# Mutating a nanobody against a Nocardia Kre9/Knh1-like protein

The target is a yeast cell wall synthesis Kre9/Knh1-like N-terminal domain-containing protein from Nocardia.

Target sequence: MRKVMERLQSLLRRVDALLRKPNVATTLSPDSILLTAPEEGDVWRVGDTVEVSWRVIGVTGHPLDVTLVHGRGRKIEDVAVLAARIPARDLSVRVIVPEVPAGQEYAVALVSSDPTEIRSRRFSISN

Starting nanobody, numbered sequentially along the chain: EVQLVESGGGLVQAGGSLRLSCVASGISLKSDRLAWYRQPPGNERDWVATISKVKIGYADSVKGRFTVSRDNAKNTLYLQMNSLEPEDTATYYCWDRSDDIWGQGTLVTVSS

In silico complex, binder last:
């Protein structure tokens, strides 16, 4: 089951690359990583300990920085580093929600040493 | 139409220095994350350096020799390259995360 799933996802990724631009703005080396938390619409509260989690679909040996970003498209910006140099094999990390403005349009980005990144869907931070 | 234009490349002897510039034409550089990449002849594009509001990072091969910086007033991203080695020979590209665009590149050749 798991090996069949991994093979299928690798094939789908190859098809995606042929049909549109490569994920240049995402991680080239760990593009086999899928964020599973936070999910779209989640609400984090400043000061709480929360979990960032992901799945590894392919092979990656590079550690990950976990960053908080805000905004979309041309207005996206890095807001904080939540954790640094986390082994991808850990599949999750617990982080403290930093003191940032309450609002919507937050996301988590996983970034290897290659600055391309994989981002979660958007969520909110409250006080 | 937004374009990134790199400049400052050229021929330099090993041990020398160059400063590369990247200027956006059409609109200002608005992205908080900008990066330099390089493509050695016949090889894939490699990451060199990244600068954002919260982070500056370098590839291990260039740490201590290269410095990335930005001047928002001049709408320019810089790469100061010191102690150049022949292995630094490549076409250097800047990248803007917000628009996911690349410049045309500037060639750096380091002779021994």

All structures, and all verdicts on whether a mutation strengthens, weakens or maintains binding, are computed rather than measured.

## 1. D32T/S98V/D100N

In the binder's CDR1, D32 rests on target E77 and hydrogen-bonds to the backbone of target D78, close to its like charge. In CDR3, S98 lies against target R74, while D100 has no steady partner.

The predicted effect is negative. The mutant cannot be placed reliably on the target, leaving the cause unclear.

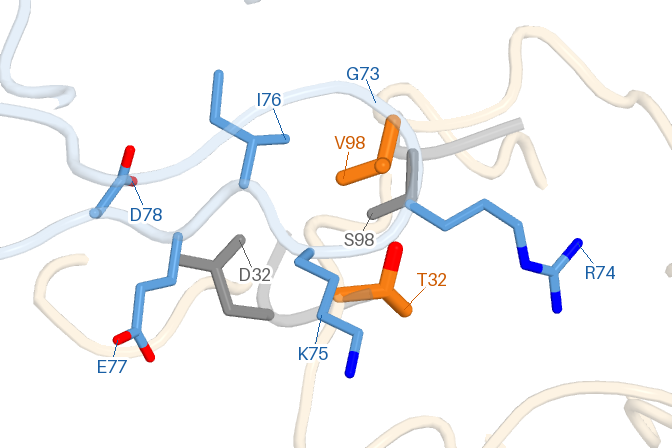
D32T/S98V laid onto the earlier pose near target R74, E77 and D78, with old side chains gray, new ones orange and target residues blue. Only one of the repeated predictions is pictured each time, with dashes for its possible hydrogen bonds; some don't hold up in repeat predictions, and the text doesn't count them.

## 2. V54P/K55L/R97Q/S98G

In CDR2, V54 touches target D78 and V79, and K55 forms a salt bridge with target D65. In CDR3, R97 bridges to target D78 and E117, and S98 meets target R74.

These mutations are predicted to diminish binding, and no dependable pose emerges. Removing two positive charges from an acidic surface may contribute, as may proline's constraint on the backbone.

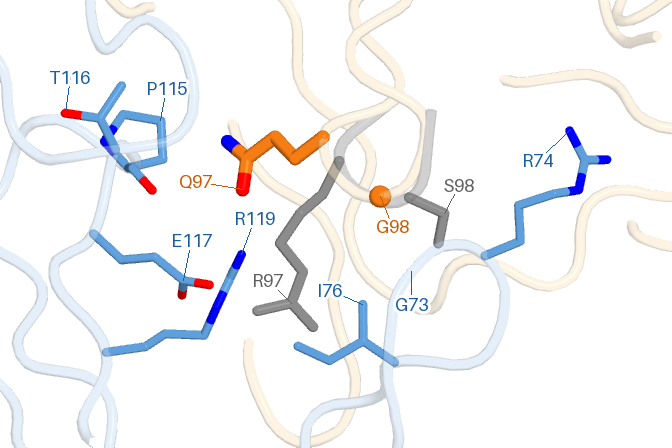
R97Q/S98G laid onto the earlier pose near target R74, E117 and R119.

## 3. D32N/S98N

Asparagine replaces both D32, beside target E77 and D78, and S98, against target R74.

The result is a large predicted gain, and this mutant becomes the running best. The pose shifts: N32 has no steady contact, while N98 keeps touching target R74 and hydrogen-bonds to the backbone of target R74 and I76. The longer amide probably reaches groups that serine cannot, and neutralizing position 32 may relieve repulsion, but the two effects are not separated.

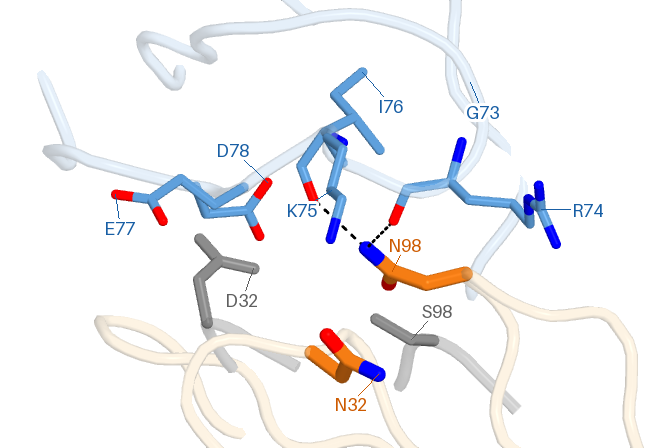
D32N/S98N beside target R74, I76, E77 and D78.

## 4. S52T/K55R/D99Y/D100E

Binder S52 hydrogen-bonds to target D78, and K55 pairs with target D65 while touching T67. Binder D99 only grazes target R74, and D100 has no stable contact.

Predicted affinity increases, and all four mutations are carried forward. T52 preserves the hydrogen bond, R55 moves onto target V111, Y99 lies against target R74, and E100 remains unengaged. An aromatic ring offers arginine a broad surface, which may account for part of the gain.

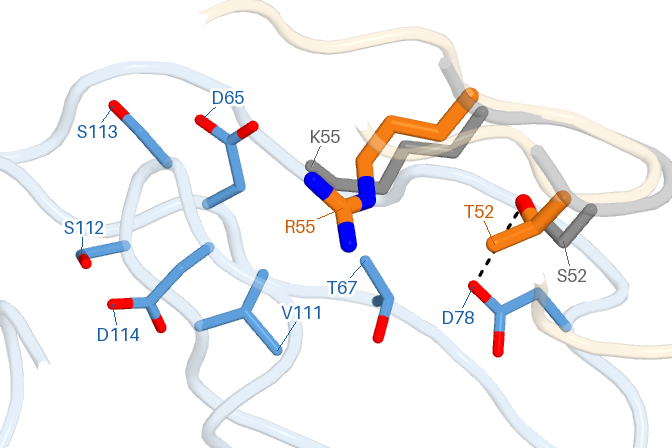
S52T/K55R near target D65, D78 and V111.

## 5. R97Q/N98D

Binder R97 now bridges to target E117 and hydrogen-bonds to the backbone of target P115, close to the like-charged R119. N98 holds the backbone of target R74 and I76.

This pair is predicted to be very harmful. Q97 has no steady partner, D98 merely brushes those two residues, and binder S31 loses target E77. Aspartate lacks asparagine's side-chain hydrogen-bond donor, a plausible handicap, although the contacts lost at 97 may also matter.

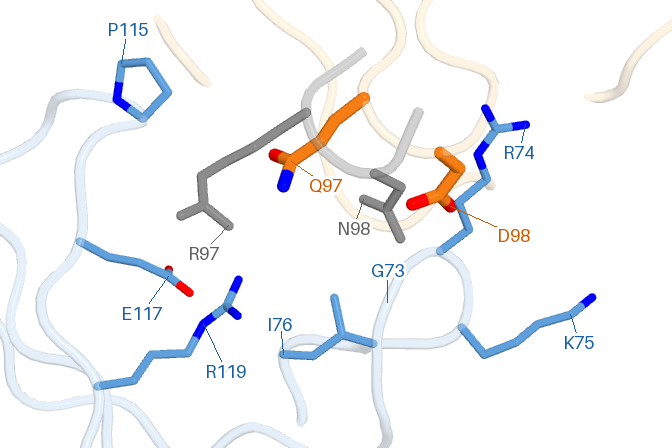
R97Q/N98D near target R74, I76, P115 and E117.

## 6. S31N/K53P/R97Y

Binder S31 and K53 both engage target E77, by a hydrogen bond and a salt bridge respectively. R97 contacts target P115 and E117.

A large predicted loss follows, with no trustworthy pose. Altering both partners of target E77 could be costly, but no single mutation can be blamed.

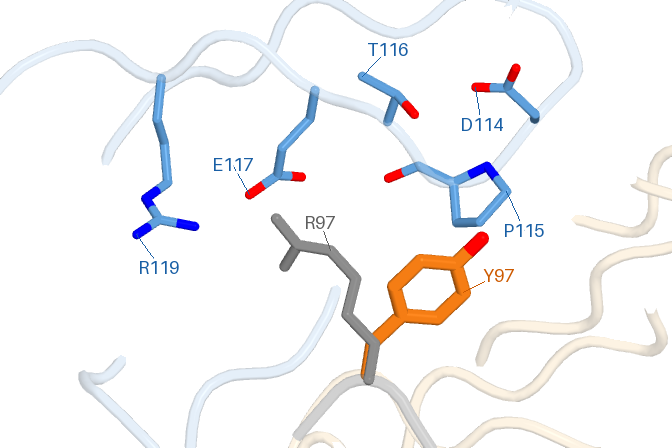
R97Y laid onto the earlier pose near target P115, E117 and R119.

## 7. K53R/R97V

Arginine replaces K53, the salt-bridge partner of target E77, and valine replaces R97, the partner of target E117.

Predicted affinity decreases sharply. In a shifted pose, R53 bonds to the backbone of target D78 and V97 rests on target P115. Both original salt bridges disappear, as do the hydrogen bonds from binder S31 and T52. Keeping a positive charge at 53 does not preserve its pairing here.

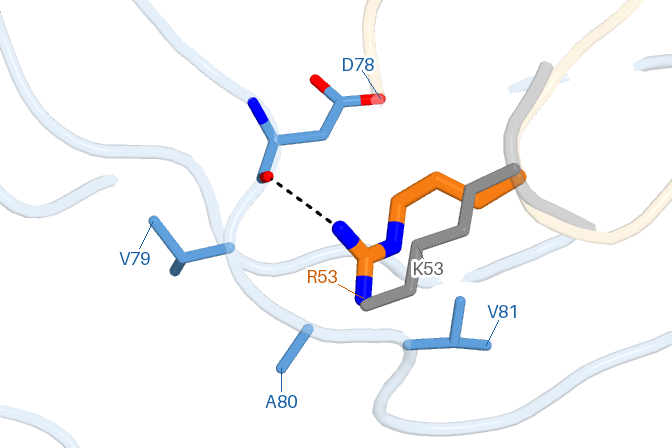
K53R near target D78 to V81, with the old binder laid onto the new pose.

## 8. N32D/R55K/N98S/Y99D

Four positions revert to their starting residues. Beforehand, N32 has no steady contact, R55 touches target V111, N98 bonds to the target backbone, and Y99 lies on target R74.

The reversion is predicted to diminish binding. K55 and D99 form salt bridges with target D65 and R74 respectively, but S98 lacks the backbone bonds and T52 loses its bond to target D78. The new ion pairs apparently fail to compensate.

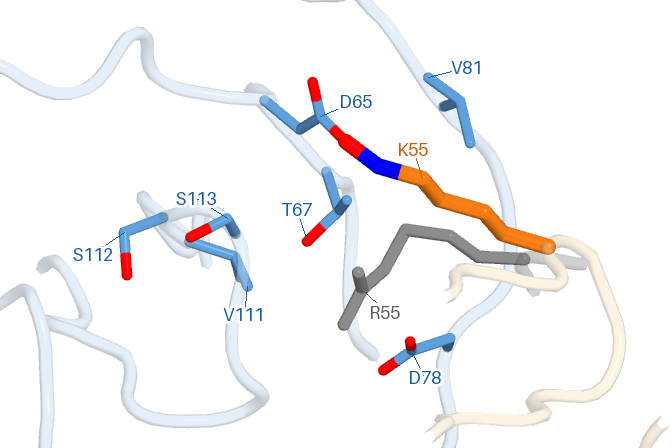
R55K near target D65, V81 and V111.

## 9. R33H/T50S/N98K

Binder R33, in CDR1, touches target I76 and bridges to target D78 and E117. T50 skims target D114 and P115, and N98 bonds to the backbone of target R74 and I76.

The predicted effect is strongly negative, and the binder's placement is uncertain. Histidine is short and mostly neutral, so it may serve the acids poorly, while K98 would bring a like charge toward target R74.

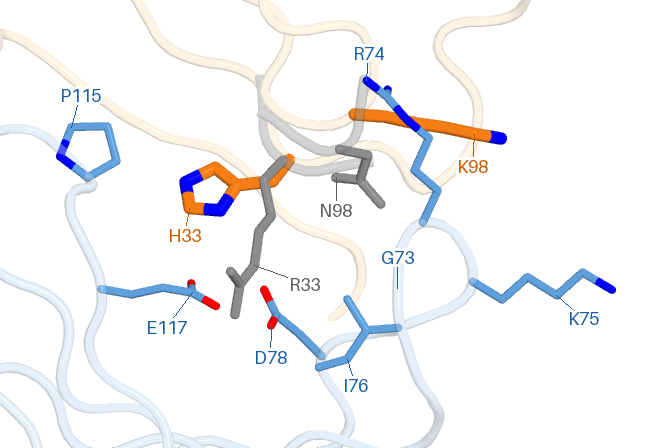
R33H/N98K near target R74, I76, D78 and E117.

## 10. S31R/T50Y/Y58N

Binder S31 hydrogen-bonds to target E77. In CDR2, T50 has only glancing contact with target D114 and P115, as does Y58 with target S113.

The combination is predicted to be harmless but no improvement, so the running best is unchanged. R31 forms a salt bridge with target E77, Y50 rests on target P115, and N58 has no steady partner. These positions seem tolerant, though opposing effects could cancel.

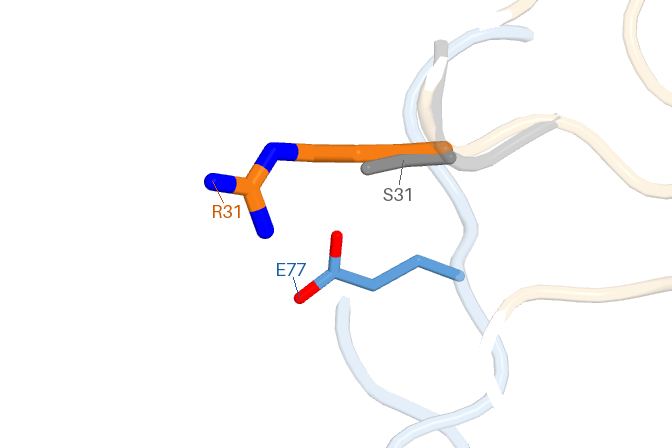
S31R beside target E77.

## 11. T52I/K53T/R55D/R97D

Binder T52 and K53 hold target D78 and E77 respectively. R55 touches target V111, and R97 pairs with target E117.

The mutant suffers a large predicted loss and yields no credible pose. CDR2 gives up a hydroxyl and two positive charges and acquires an acid, probably a poor match for the acidic target strand. The share due to R97D cannot be read from this mutant.

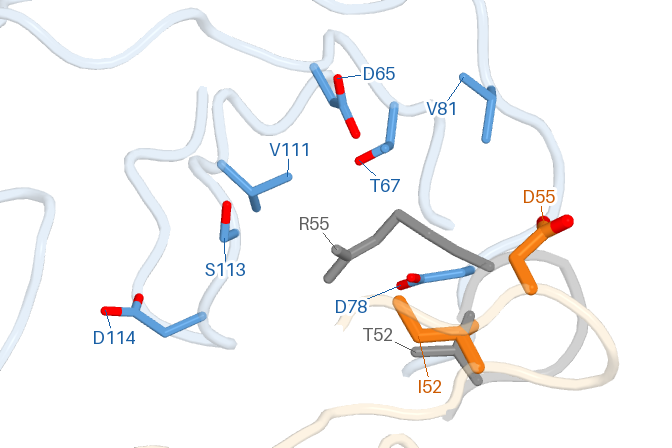
T52I/R55D laid onto the earlier pose near target D65, D78 and V111.

## 12. R33P/Y99L

Proline replaces R33, which bridges to target D78 and E117, and leucine replaces Y99, which lies against target R74.

These mutations are predicted to diminish binding greatly. The pose shifts, P33 and L99 barely reach the target, and binder R97 and N98 each lose a backbone hydrogen bond. Position 33 may need a long, positive side chain, although the loss of the aromatic ring could contribute.

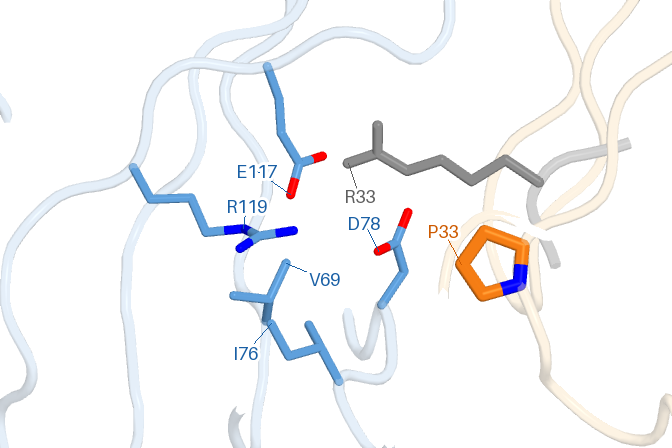
R33P near target I76, D78 and E117.

## 13. S28T/L29I/R55G

Binder S28 and L29, in CDR1, make no steady target contact, whereas R55 rests on target V111.

Predicted affinity decreases. None of the new residues engages the target, and in the shifted pose binder R33 loses target E117 and W47 loses target D114. Removing the side chain at 55 is the likeliest cause, since it alone touched the target.

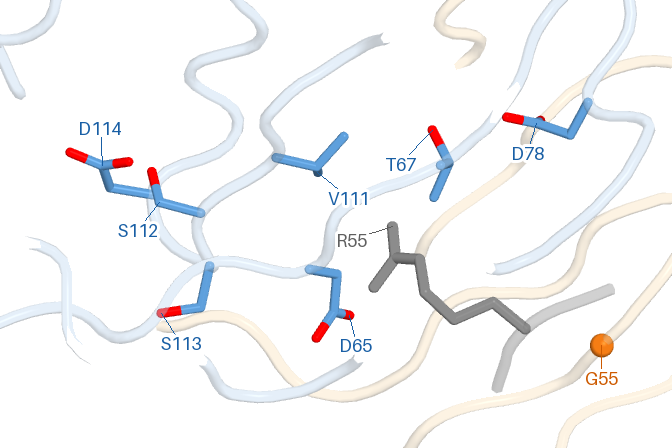
R55G near target D65, D78 and V111.

## 14. S28T/R33K/R97D

Binder S28 has no steady partner. R33 and R97 both bridge to target E117, and both lie near the like-charged target R119. R33 also contacts target I76 and D78, while R97 bonds to the backbone of target P115.

This set is predicted to boost binding and becomes the running best. K33 keeps the bridge to target E117 and takes over the backbone bond, D97 pairs with target K21, and T28 stays unengaged. One lysine may cover this site with less repulsion than two arginines. R97D also appears in the predicted loss of mutant 11, so its value may depend on the accompanying mutations.

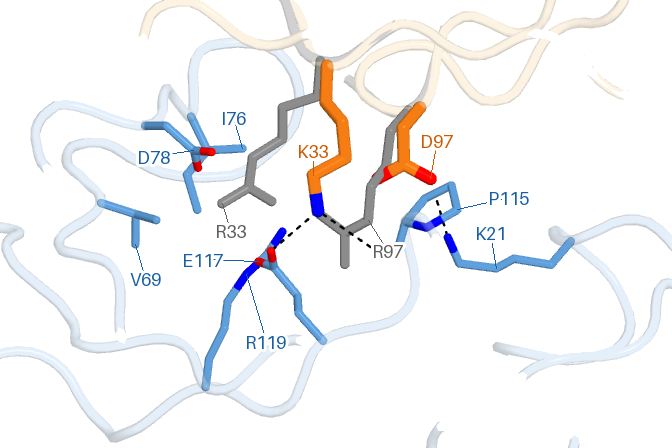
R33K/R97D near target K21, P115, E117 and R119.

## 15. A35R/V54A/Y58F/N98Y

Binder A35 and Y58 lightly touch target P115 and S113 respectively. V54 lies along target D78, V79 and A80, and N98 bonds to the backbone of target R74 and I76.

The predicted effect is severely negative, with no convincing pose. Losing the amide at 98, shrinking residue 54 and crowding position 35 are all possible causes.

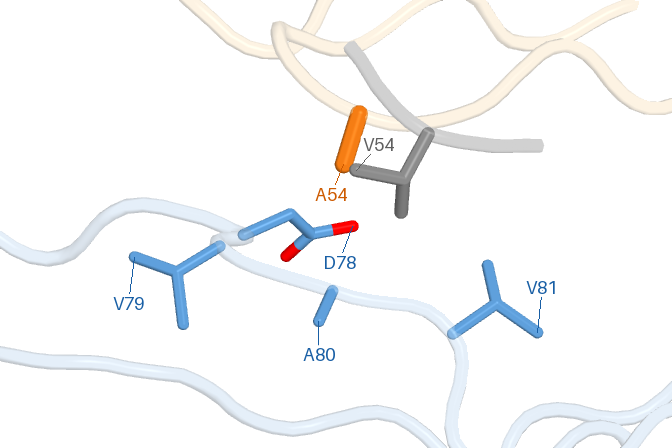
V54A beside target D78 to V81.

## 16. A35S/V54I/R55E

Binder A35 grazes target P115, and V54 covers target D78 to A80. In the running best, R55 bridges to target D78 as well as touching V111.

The mutations are predicted to be highly harmful, and no reliable complex is obtained. Glutamate at 55 would face target D78 with a like charge, a likely though unisolated cause.

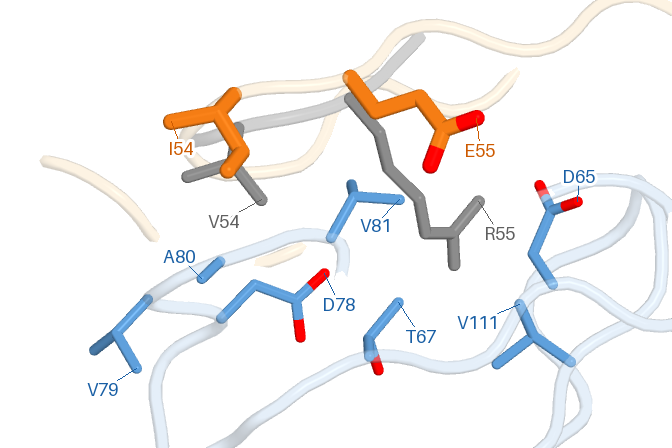
V54I/R55E laid onto the earlier pose near target D78, V79, A80 and V111.

## What the predictions favor

The best design overall is mutant 14, which carries S28T/D32N/R33K/S52T/K55R/R97D/S98N/D99Y/D100E. It is predicted to bind far better than the starting nanobody, with moderate confidence in the modelled interface.

Final sequence: EVQLVESGGGLVQAGGSLRLSCVASGITLKSNKLAWYRQPPGNERDWVATITKVRIGYADSVKGRFTVSRDNAKNTLYLQMNSLEPEDTATYYCWDDNYEIWGQGTLVTVSS

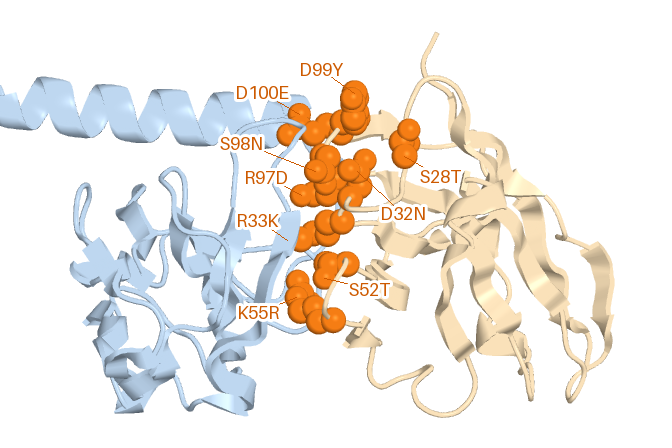
The final complex, with the target pale blue, the binder pale orange and side chains that differ from the start as orange spheres.

Along the target's acidic strand, the predictions favor positive charges and hydrogen-bond donors: binder S31 and K53 for target E77, and T52 and R55 for target D78, with V54 lying alongside. Binder position 33 suits a long, positive side chain that reaches target E117.

The target's basic loop is best met by a neutral amide at binder 98, bonding to the backbone of target R74 and I76, and by an aromatic ring at 99. Acids suit binder 97, in the company of K33, and 100, where they pair with target K21 and R20 respectively. The binder's unmutated Y37, W47, W95 and W102 together cover target P22, V24 and S113 to P115.

The predictions argue against an acid or glycine at 55, histidine or proline at 33, and replacing K53 or N98. Because every mutant combines several mutations, these preferences remain inferences, and an added salt bridge does not by itself ensure a predicted gain.